Engineer: The target is a CBS domain-containing protein from Alcaligenaceae: MQIAEIMTRDVAFLSADEPIQRAAQLMADLDIGSVPVCDGRRLVGVVTDRDIAVRCTAAGAPASTRVREAMTPHVSWCYADEDAETVKAKMRDEQIRRLPILGTNNELVGVVSLGDLATRAGGTDDALAGISEPARASGELFR

The starting antibody Fv is: VH: QVQLVQSGAEVKKPGASVKVSCKAFGYNFTRKFIHWVRQAPGQGLEWVGWIRPKKGKTNYAQKFQGRVTMTRDTSISTAYMELSRLRSDDTAVYYCARMLMLGLGFDIWGQGTMVTVSS VL: DIQMTQSPSSVSASVGDRVTIACRASESLFQHLNWYQQRPGKAPQLLIYAASTLQSGVPSRFSGSGSGTDFTLTINSLQPEDFATYYCQQSFQLPYTFGGGTKLEIK

Backbone model:
């Protein structure tokens, strides 16, 4: 099973020049702890709520601080055609909860969570699957 | 096929309320935000608010705060917008629209629901 | 609220022409600007999101450019089916706001 069959394609992302206030708003509205950072569609980093708290808020930095000052530029990621069990092992071993997924042209095409991988074997492919833990049934970010 | 299907046109008197429905097909309703946008006859587009179907969280434009309520029923993949204390300047086509993700545009729109407020 | 100023308000052009439509924001949107086409009596349809990314199924004669406060929609080689009103929309900050529209009329 390829990771493309499990991943979430509708990915929120930021440019590195956006304010950390925007990052925090996305995290709050989407109930997520990390957001990919891109130049266009090219992944350049990840920003987390911990990054903002530790690197910005702890230093008294204002909400207008640029995401590039908070983000982690050395990003773990996988390709969309990689095997789901291989990706699951990597996420477990590196303690990554949300992993960016790249397409063949190295553009951001999705994200996978440990929750998505945990529910895929027992999930349905409709609204019920979306209720229990996110399993993709439809909808593509890049349609 | 992915689509949003809205309830039919409504004619209301000033002071009444209207509740418009928006049923989602062909995708996981709980994974994407539903936004409401209106368009008065011959006018541009005006954002009303959003609902996140998963937990029912909402955000309304200040202009509608206190008069609009957005709800959903995830068992039938349906979002609702209720607008109360209607005035003649609430006459508009009301659209529901799916957003790909925050900041990425409205990729699927309902057909629109004409709400006419007249005495 | 972020004000969106769209120009021109209307334009008349012939099939085959190149048409540009401008959209200006009152503050930086970064790349969070979308373009929609609305044909008479129909719902809007997404053309371009994130300033320059073409939505799936949209003809390649449409393109978007710009960042920050100044954005442009370009239609190369105008076709009869492009008769419509075009809207820009910022998705950077709530409340989301739309430009006033540009009505494109085919001669």
């Amino acid at each position: 099973m390829q990771i493309a069959e499990i991943m979430t394609r509708d990915v929120a992302f930021l440019s590195a020049d956006e304010p950390i206030q925007r990052a925090a708003q996305l995290m709050a509205d989407l109930d997520i702890g990390s957001v990919p950072v891109c130049d266009g569609r090219r992944l350049v980093g990840v920003v987390t709520d911990r990054d903002i708290a530790v690197r910005c808020t702890a230093a008294g930095a204002p909400a207008s601080t640029r995401v590039r000052e908070a983000m982690t530029p050395h990003v773990s990621w996988c390709y969309a055609d990689e095997d789901a069990e291989t990706v699951k092992a990597k996420m477990r071993d590196e303690q990554i909860r949300r992993l960016p997924i790249l397409g063949t042209n190295n553009e951001l095409v999705g994200v996978v969570s440990l929750g998505d991988l945990a529910t895929r074997a027992g999930g349905t492919d409709d609204a019920l699957a979306g209720i229990s833990e996110p399993a993709r049934a439809s909808g593509e970010l890049f349609r | 096929q992915v689509q949003l299907v809205q309830s039919g046109a409504e004619v209301k008197k000033p002071g009444a309320s209207v509740k418009v429905s928006c049923k989602a097909f062909g995708y996981n309703f709980t994974r994407k935000f539903i936004h409401w946008v209106r368009q008065a006859p011959g006018q541009g587009l005006e954002w009303v608010g959003w609902i996140r179907p998963k937990k029912g969280k909402t955000n309304y434009a200040q202009k509608f705060q206190g008069r609009v309520t957005m709800t959903r029923d995830t068992s039938i993949s349906t979002a609702y917008m209720e607008l109360s204390r209607l005035r003649s300047d609430d006459t508009a086509v009301y659209y529901c629209a799916r957003m790909l993700m925050l900041g990425l545009g409205f990729d699927i729109w309902g057909q629109g629901t004409m709400v006419t407020v007249s005495s | 609220d972020i004000q969106m100023t769209q120009s021109p308000s209307s334009v008349s052009a012939s099939v085959g022409d190149r048409v540009t439509i401008a959209c200006r924001a009152s503050e930086s949107l970064f790349q969070h600007l979308n373009w929609y086409q609305q044909r008479p009596g129909k719902a809007p349809q997404l053309l371009i999101y994130a300033a320059s990314t073409l939505q799936s199924g949209v003809p390649s004669r449409f393109s978007g450019s710009g960042s920050g406060t100044d954005f442009t929609l370009t239609i190369n080689s105008l076709q009869p089916e492009d008769f419509a009103t075009y809207y820009c929309q910022q998705s950077f900050q709530l409340p989301y706001t739309f430009g006033g529209g540009t009505k494109l009329e085919i001669k």

Analyst: Every structure and outcome here is a prediction, unverified by measurement.

Engineer: Numbering each chain sequentially, tell me what heavy-chain R52N does to affinity.

Analyst: It lowers predicted affinity. Arg52 hydrogen-bonds to the backbone of target Asp29 and Leu30 and rests against Leu30. Asparagine is probably too short to do the same, though its placement is uncertain.

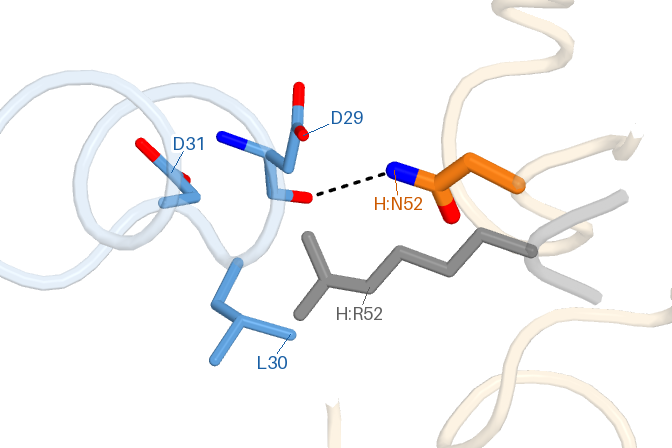
Heavy-chain R52N, with the old side chain gray, the new one orange, and target Asp29, Leu30 and Asp31 blue. Only one of the repeated predictions is pictured each time, with dashes for its possible hydrogen bonds; the text counts only contacts that most of the models share.

Engineer: True or false: heavy-chain K55R and M101H with light-chain F30R strengthen binding.

Analyst: False; modelled binding gets weaker. Beforehand, heavy-chain Lys55 forms a salt bridge with target Asp31, heavy-chain Met101 contacts target Asp10, Val11, Ala12 and Leu30, and light-chain Phe30 covers target Asp17, Glu18 and Pro19. The variant cannot be placed reliably, and no single substitution can be blamed.

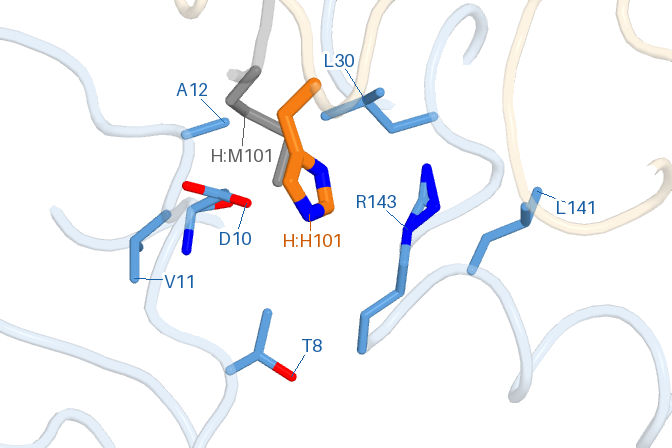
Heavy-chain M101H with target Asp10, Val11, Ala12 and Leu30.

Engineer: Describe how the light-chain F92M variant binds compared with the running best, still the starting design.

Analyst: It is predicted to bind more tightly and becomes the running best. Methionine keeps this CDR-L3 position's packing and backbone hydrogen bond with target Arg22 but leaves Pro19. The pose shifts, adding light-chain contacts with target Phe13 and Ser15 while costing some heavy-chain ones, including Arg31's salt bridge to target Asp116. A flexible side chain may let the light chain settle better.

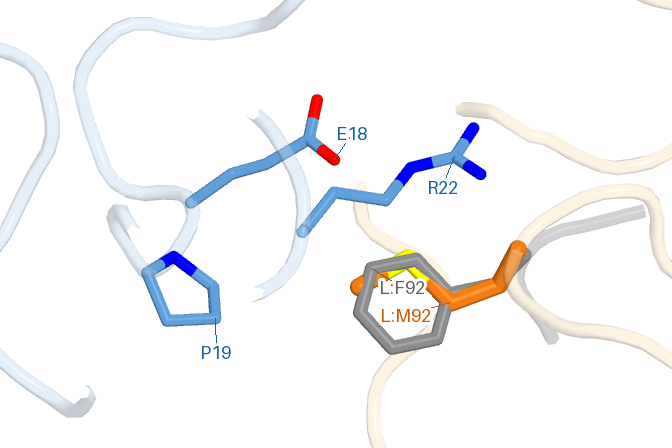
Light-chain F92M with target Glu18, Pro19 and Arg22.

Engineer: Does heavy-chain M101L show enhanced affinity over the running best?

Analyst: Yes, predicted affinity is enhanced, so it stays. This CDR-H3 residue keeps its backbone hydrogen bond to target Asp10 and its packing against Asp10, Ala12 and Leu30, exchanging Ser138 for Val11. Branched leucine may fit that largely nonpolar patch better. As the pose adjusts, heavy-chain Arg52 regains contact with target Leu30 but loses a salt bridge to Asp31, and light-chain Met92 reaches target Pro19.

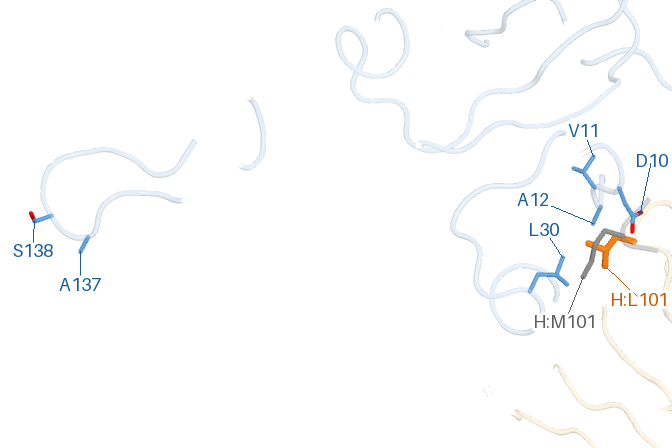
Heavy-chain M101L with target Asp10, Val11, Ala12, Leu30 and Ser138.

Engineer: Does the variant with light-chain L29I and L94K bind more tightly?

Analyst: Yes, more tightly in the model, and both carry forward. Neither leucine has a steady target contact, nor does Ile29, but Lys94 forms a salt bridge with target Asp29. That charge pairing is the likelier explanation, although this round doesn't separate the two.

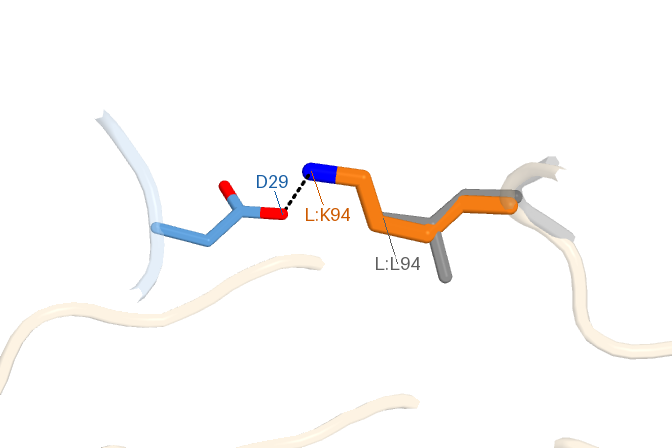
Light-chain L94K with target Asp29, the old binder laid onto the new pose.

Engineer: So if I introduce light-chain F30K, does binding go down?

Analyst: Yes, it is expected to drop. The CDR-L1 phenylalanine lies across target Asp17, Glu18 and Pro19. Lysine hydrogen-bonds to the Asp17 backbone but packs only against Glu18. Despite the acidic neighbours, a broad ring seems more useful here than a positive charge.

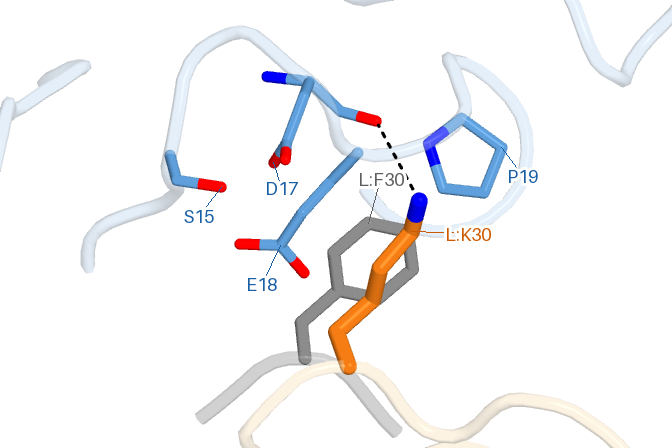
Light-chain F30K with target Asp17, Glu18 and Pro19.

Engineer: Tell me what heavy-chain L102Q, G105R and F106L do to affinity.

Analyst: They raise computed affinity, and all three join the running best. Gln102 keeps leucine's backbone hydrogen bond to target Asp10 and its contact with Phe13, and adds a hydrogen bond to target Arg41, which suits a polar amide. Arg105 grazes target Asp10, where glycine had no steady contact, and position 106 has none either way. The pose also moves, so this round can't assign credit.

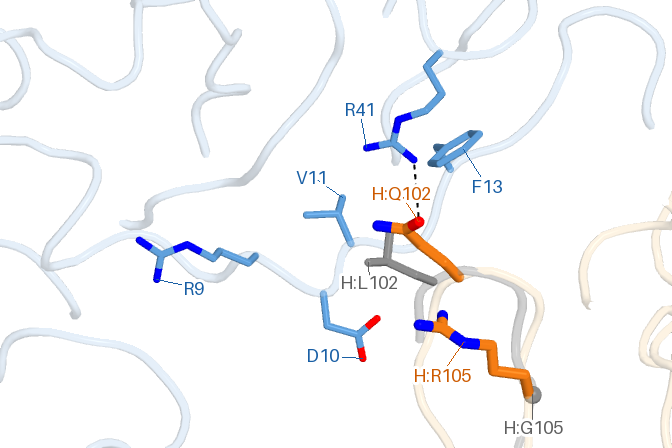
Heavy-chain L102Q and G105R with target Asp10, Phe13 and Arg41.

Engineer: True or false: heavy-chain L101K with Q102Y strengthens binding.

Analyst: False; predicted binding gets far weaker. Lys101 loses leucine's packing against target Asp10, Ala12 and Leu30. Tyr102 moves onto that patch, abandoning target Phe13 and Arg41. In the altered pose, heavy-chain Lys32 loses its salt bridge to target Asp10, and heavy-chain Arg52 loses its hydrogen bonds to the target backbone. A charge at a nonpolar site and a bulky neighbour could both contribute.

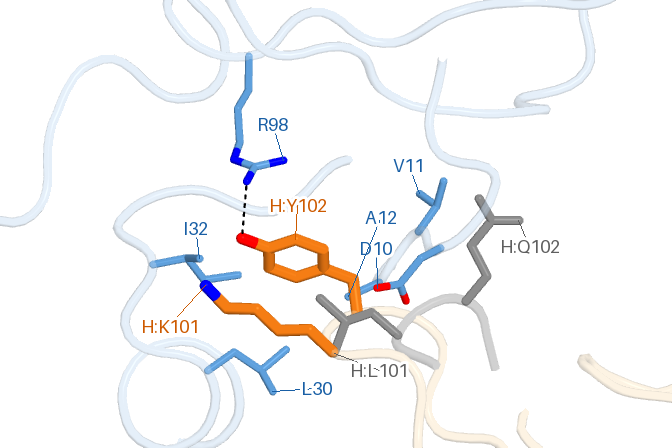
Heavy-chain L101K and Q102Y with target Asp10, Val11, Ala12 and Leu30, the old binder laid onto the new pose.

Engineer: Describe how the variant with heavy-chain F33V, R52K and L100I compares with the running best.

Analyst: It binds more weakly in the model. Val33 loses the ring's contact with target Leu30. Lys52 keeps the bond to target Asp29's backbone and pairs with Asp31, but also lets go of Leu30. Ile100 only brushes target Asp10, where leucine packed. Uncovering Leu30 is one plausible cause.

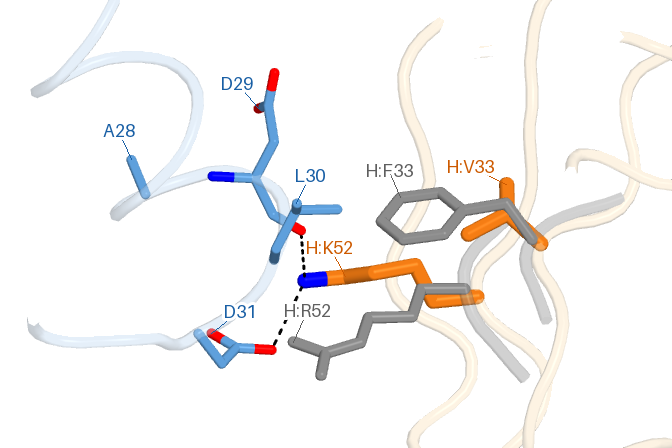
Heavy-chain R52K and F33V with target Asp29, Leu30 and Asp31.

Engineer: Does reverting with heavy-chain R105G enhance affinity?

Analyst: No, predicted affinity is diminished. This isolates Arg105 as useful, yet the contacts don't explain why. It only skims target Asp10, and the glycine variant even gains contacts elsewhere, including a salt bridge from heavy-chain Lys57 to target Asp29.

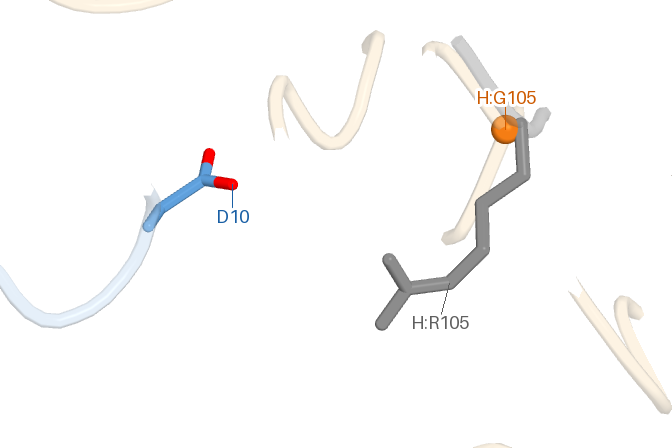
Heavy-chain R105G with target Asp10.

Engineer: Does the light-chain M92V variant bind more tightly?

Analyst: No, less tightly, by prediction. Valine retains the packing and backbone hydrogen bond with target Arg22 but misses Pro19. Phenylalanine also touched Pro19 and still trailed methionine, so reach combined with flexibility may be what matters.

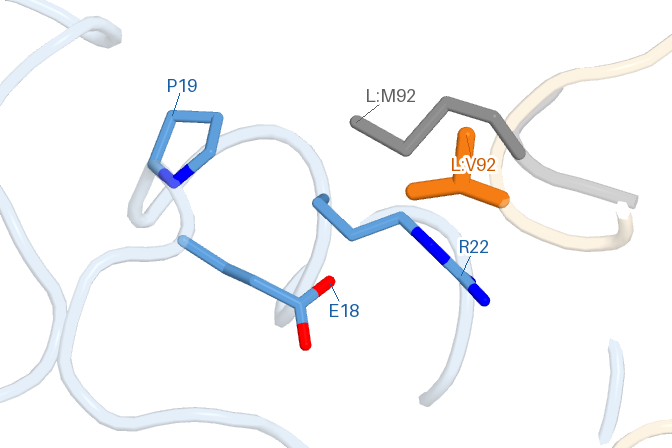
Light-chain M92V with target Pro19 and Arg22.

Engineer: So if I introduce heavy-chain N28R, does binding go down?

Analyst: No, computed binding holds about steady. Either side chain at this CDR-H1 position makes only glancing contact with target Asp126, and the added charge forms no salt bridge. The running best keeps asparagine.

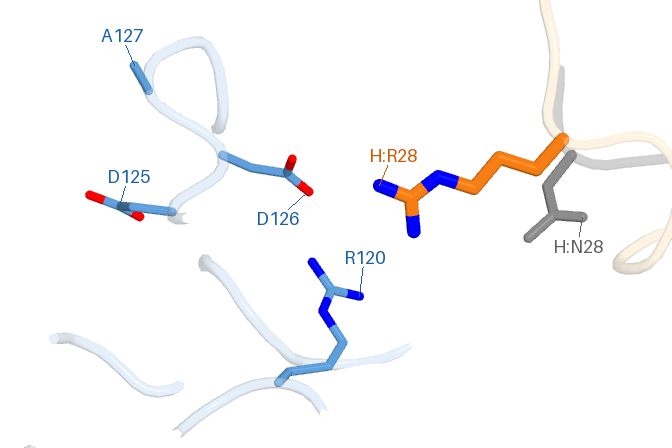
Heavy-chain N28R with target Asp125 and Asp126.

Engineer: Tell me what light-chain Q31H does to affinity.

Analyst: It leaves predicted affinity essentially unchanged. Glutamine and histidine both sit at the fringe of target Ser15 and Glu18, apparently contributing little in this pose. Glutamine stays.

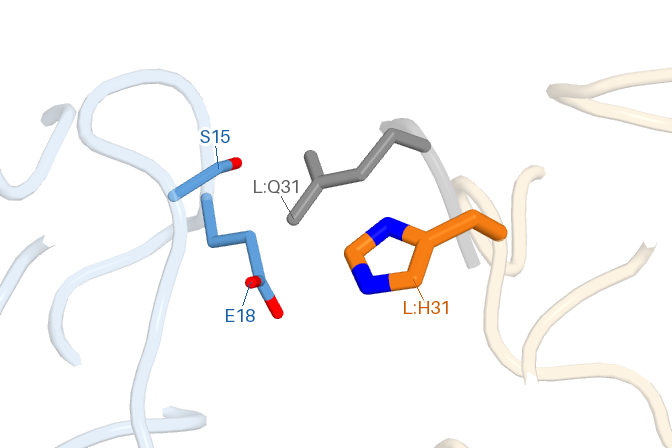
Light-chain Q31H with target Ser15 and Glu18.

Engineer: True or false: light-chain F30Y, H32N and S91N strengthen binding.

Analyst: False; modelled binding is about the same, and none is kept. Tyr30 covers target Asp17, Glu18 and Pro19 as phenylalanine does. Asn32 preserves histidine's hydrogen bonds to target Glu18 and Arg22 but loses its packing. Asn91 keeps serine's backbone bond to target Arg22 and adds another hydrogen bond there. The gain and loss may cancel.

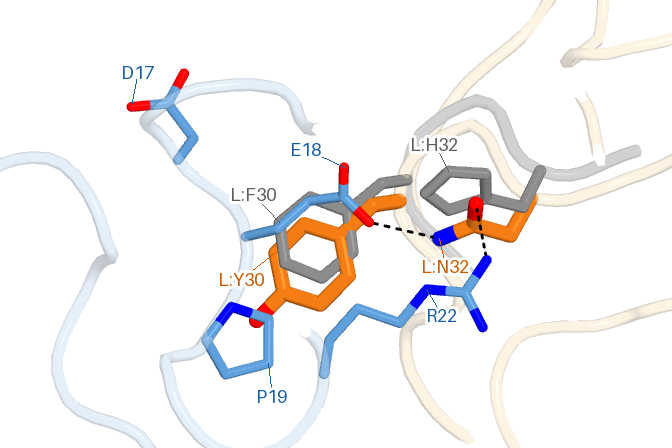
Light-chain F30Y and H32N with target Asp17, Glu18, Pro19 and Arg22.

Engineer: Describe how heavy-chain R52S and L100V with light-chain Y96L compare with the running best.

Analyst: That variant is expected to bind more weakly. Ser52 loses arginine's hold on target Asp29 and Leu30, Val100 scarcely reaches target Asp10, and Leu96 loses tyrosine's faint contact with target Asp29. The effects aren't separable, but every variant replacing heavy-chain Arg52 fares worse, suggesting that its long, hydrogen-bonding side chain matters.

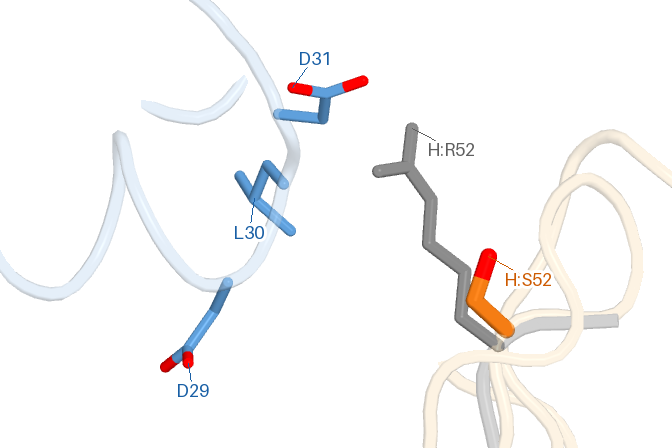
Heavy-chain R52S with target Asp29, Leu30 and Asp31.

Engineer: Does heavy-chain K32H show enhanced affinity?

Analyst: No, predicted affinity is comparable, and lysine stays. Its salt bridge with target Asp10 gives way to a marginal histidine contact. That bridge may be worth little, or the accompanying pose shift may compensate.

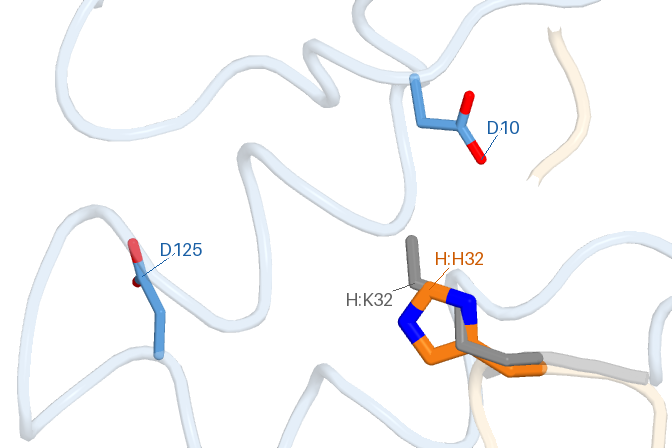
Heavy-chain K32H with target Asp10 and Asp125.

Engineer: Which design is best overall?

Analyst: The one with heavy-chain M101L, L102Q, G105R and F106L and light-chain L29I, F92M and L94K. Its interface is confidently modelled, and it is predicted to bind far better than the start: VH: QVQLVQSGAEVKKPGASVKVSCKAFGYNFTRKFIHWVRQAPGQGLEWVGWIRPKKGKTNYAQKFQGRVTMTRDTSISTAYMELSRLRSDDTAVYYCARMLLQGLRLDIWGQGTMVTVSS VL: DIQMTQSPSSVSASVGDRVTIACRASESIFQHLNWYQQRPGKAPQLLIYAASTLQSGVPSRFSGSGSGTDFTLTINSLQPEDFATYYCQQSMQKPYTFGGGTKLEIK

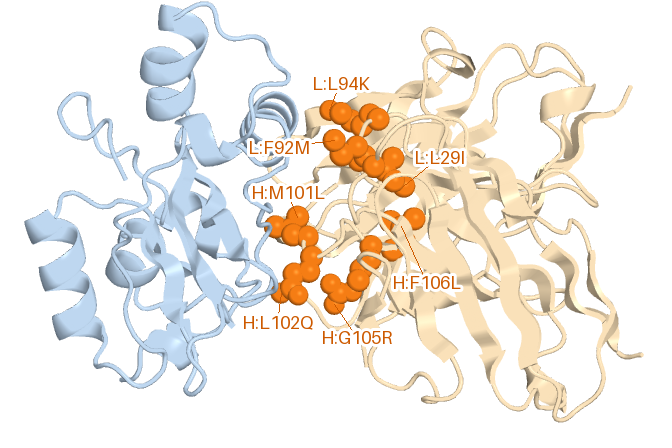
The final complex, target pale blue and binder pale orange, with side chains that differ from the start as orange spheres.

Engineer: What does this target want from a binder?

Analyst: In the heavy chain, the predictions favor leucine at 101 against target Asp10, Ala12 and Leu30, and arginine at 52 bonding to the backbone of target Asp29 and Leu30. Arginine at 105 helps for unclear reasons. Phe33 against target Leu30, Leu100 against target Asp10 and Gln102 reaching target Arg41 have support only from combined substitutions.

In the light chain, they favor an aromatic ring at 30 over target Asp17 to Pro19, flexible methionine at 92 beside target Pro19 and Arg22, and probably lysine at 94 opposite target Asp29. Positions 32 and 91 supply hydrogen bonds to target Arg22.

They argue against shortening heavy-chain Arg52, pairing heavy-chain Lys101 with Tyr102, or putting a positive charge at light-chain 30 merely because acidic target residues lie nearby.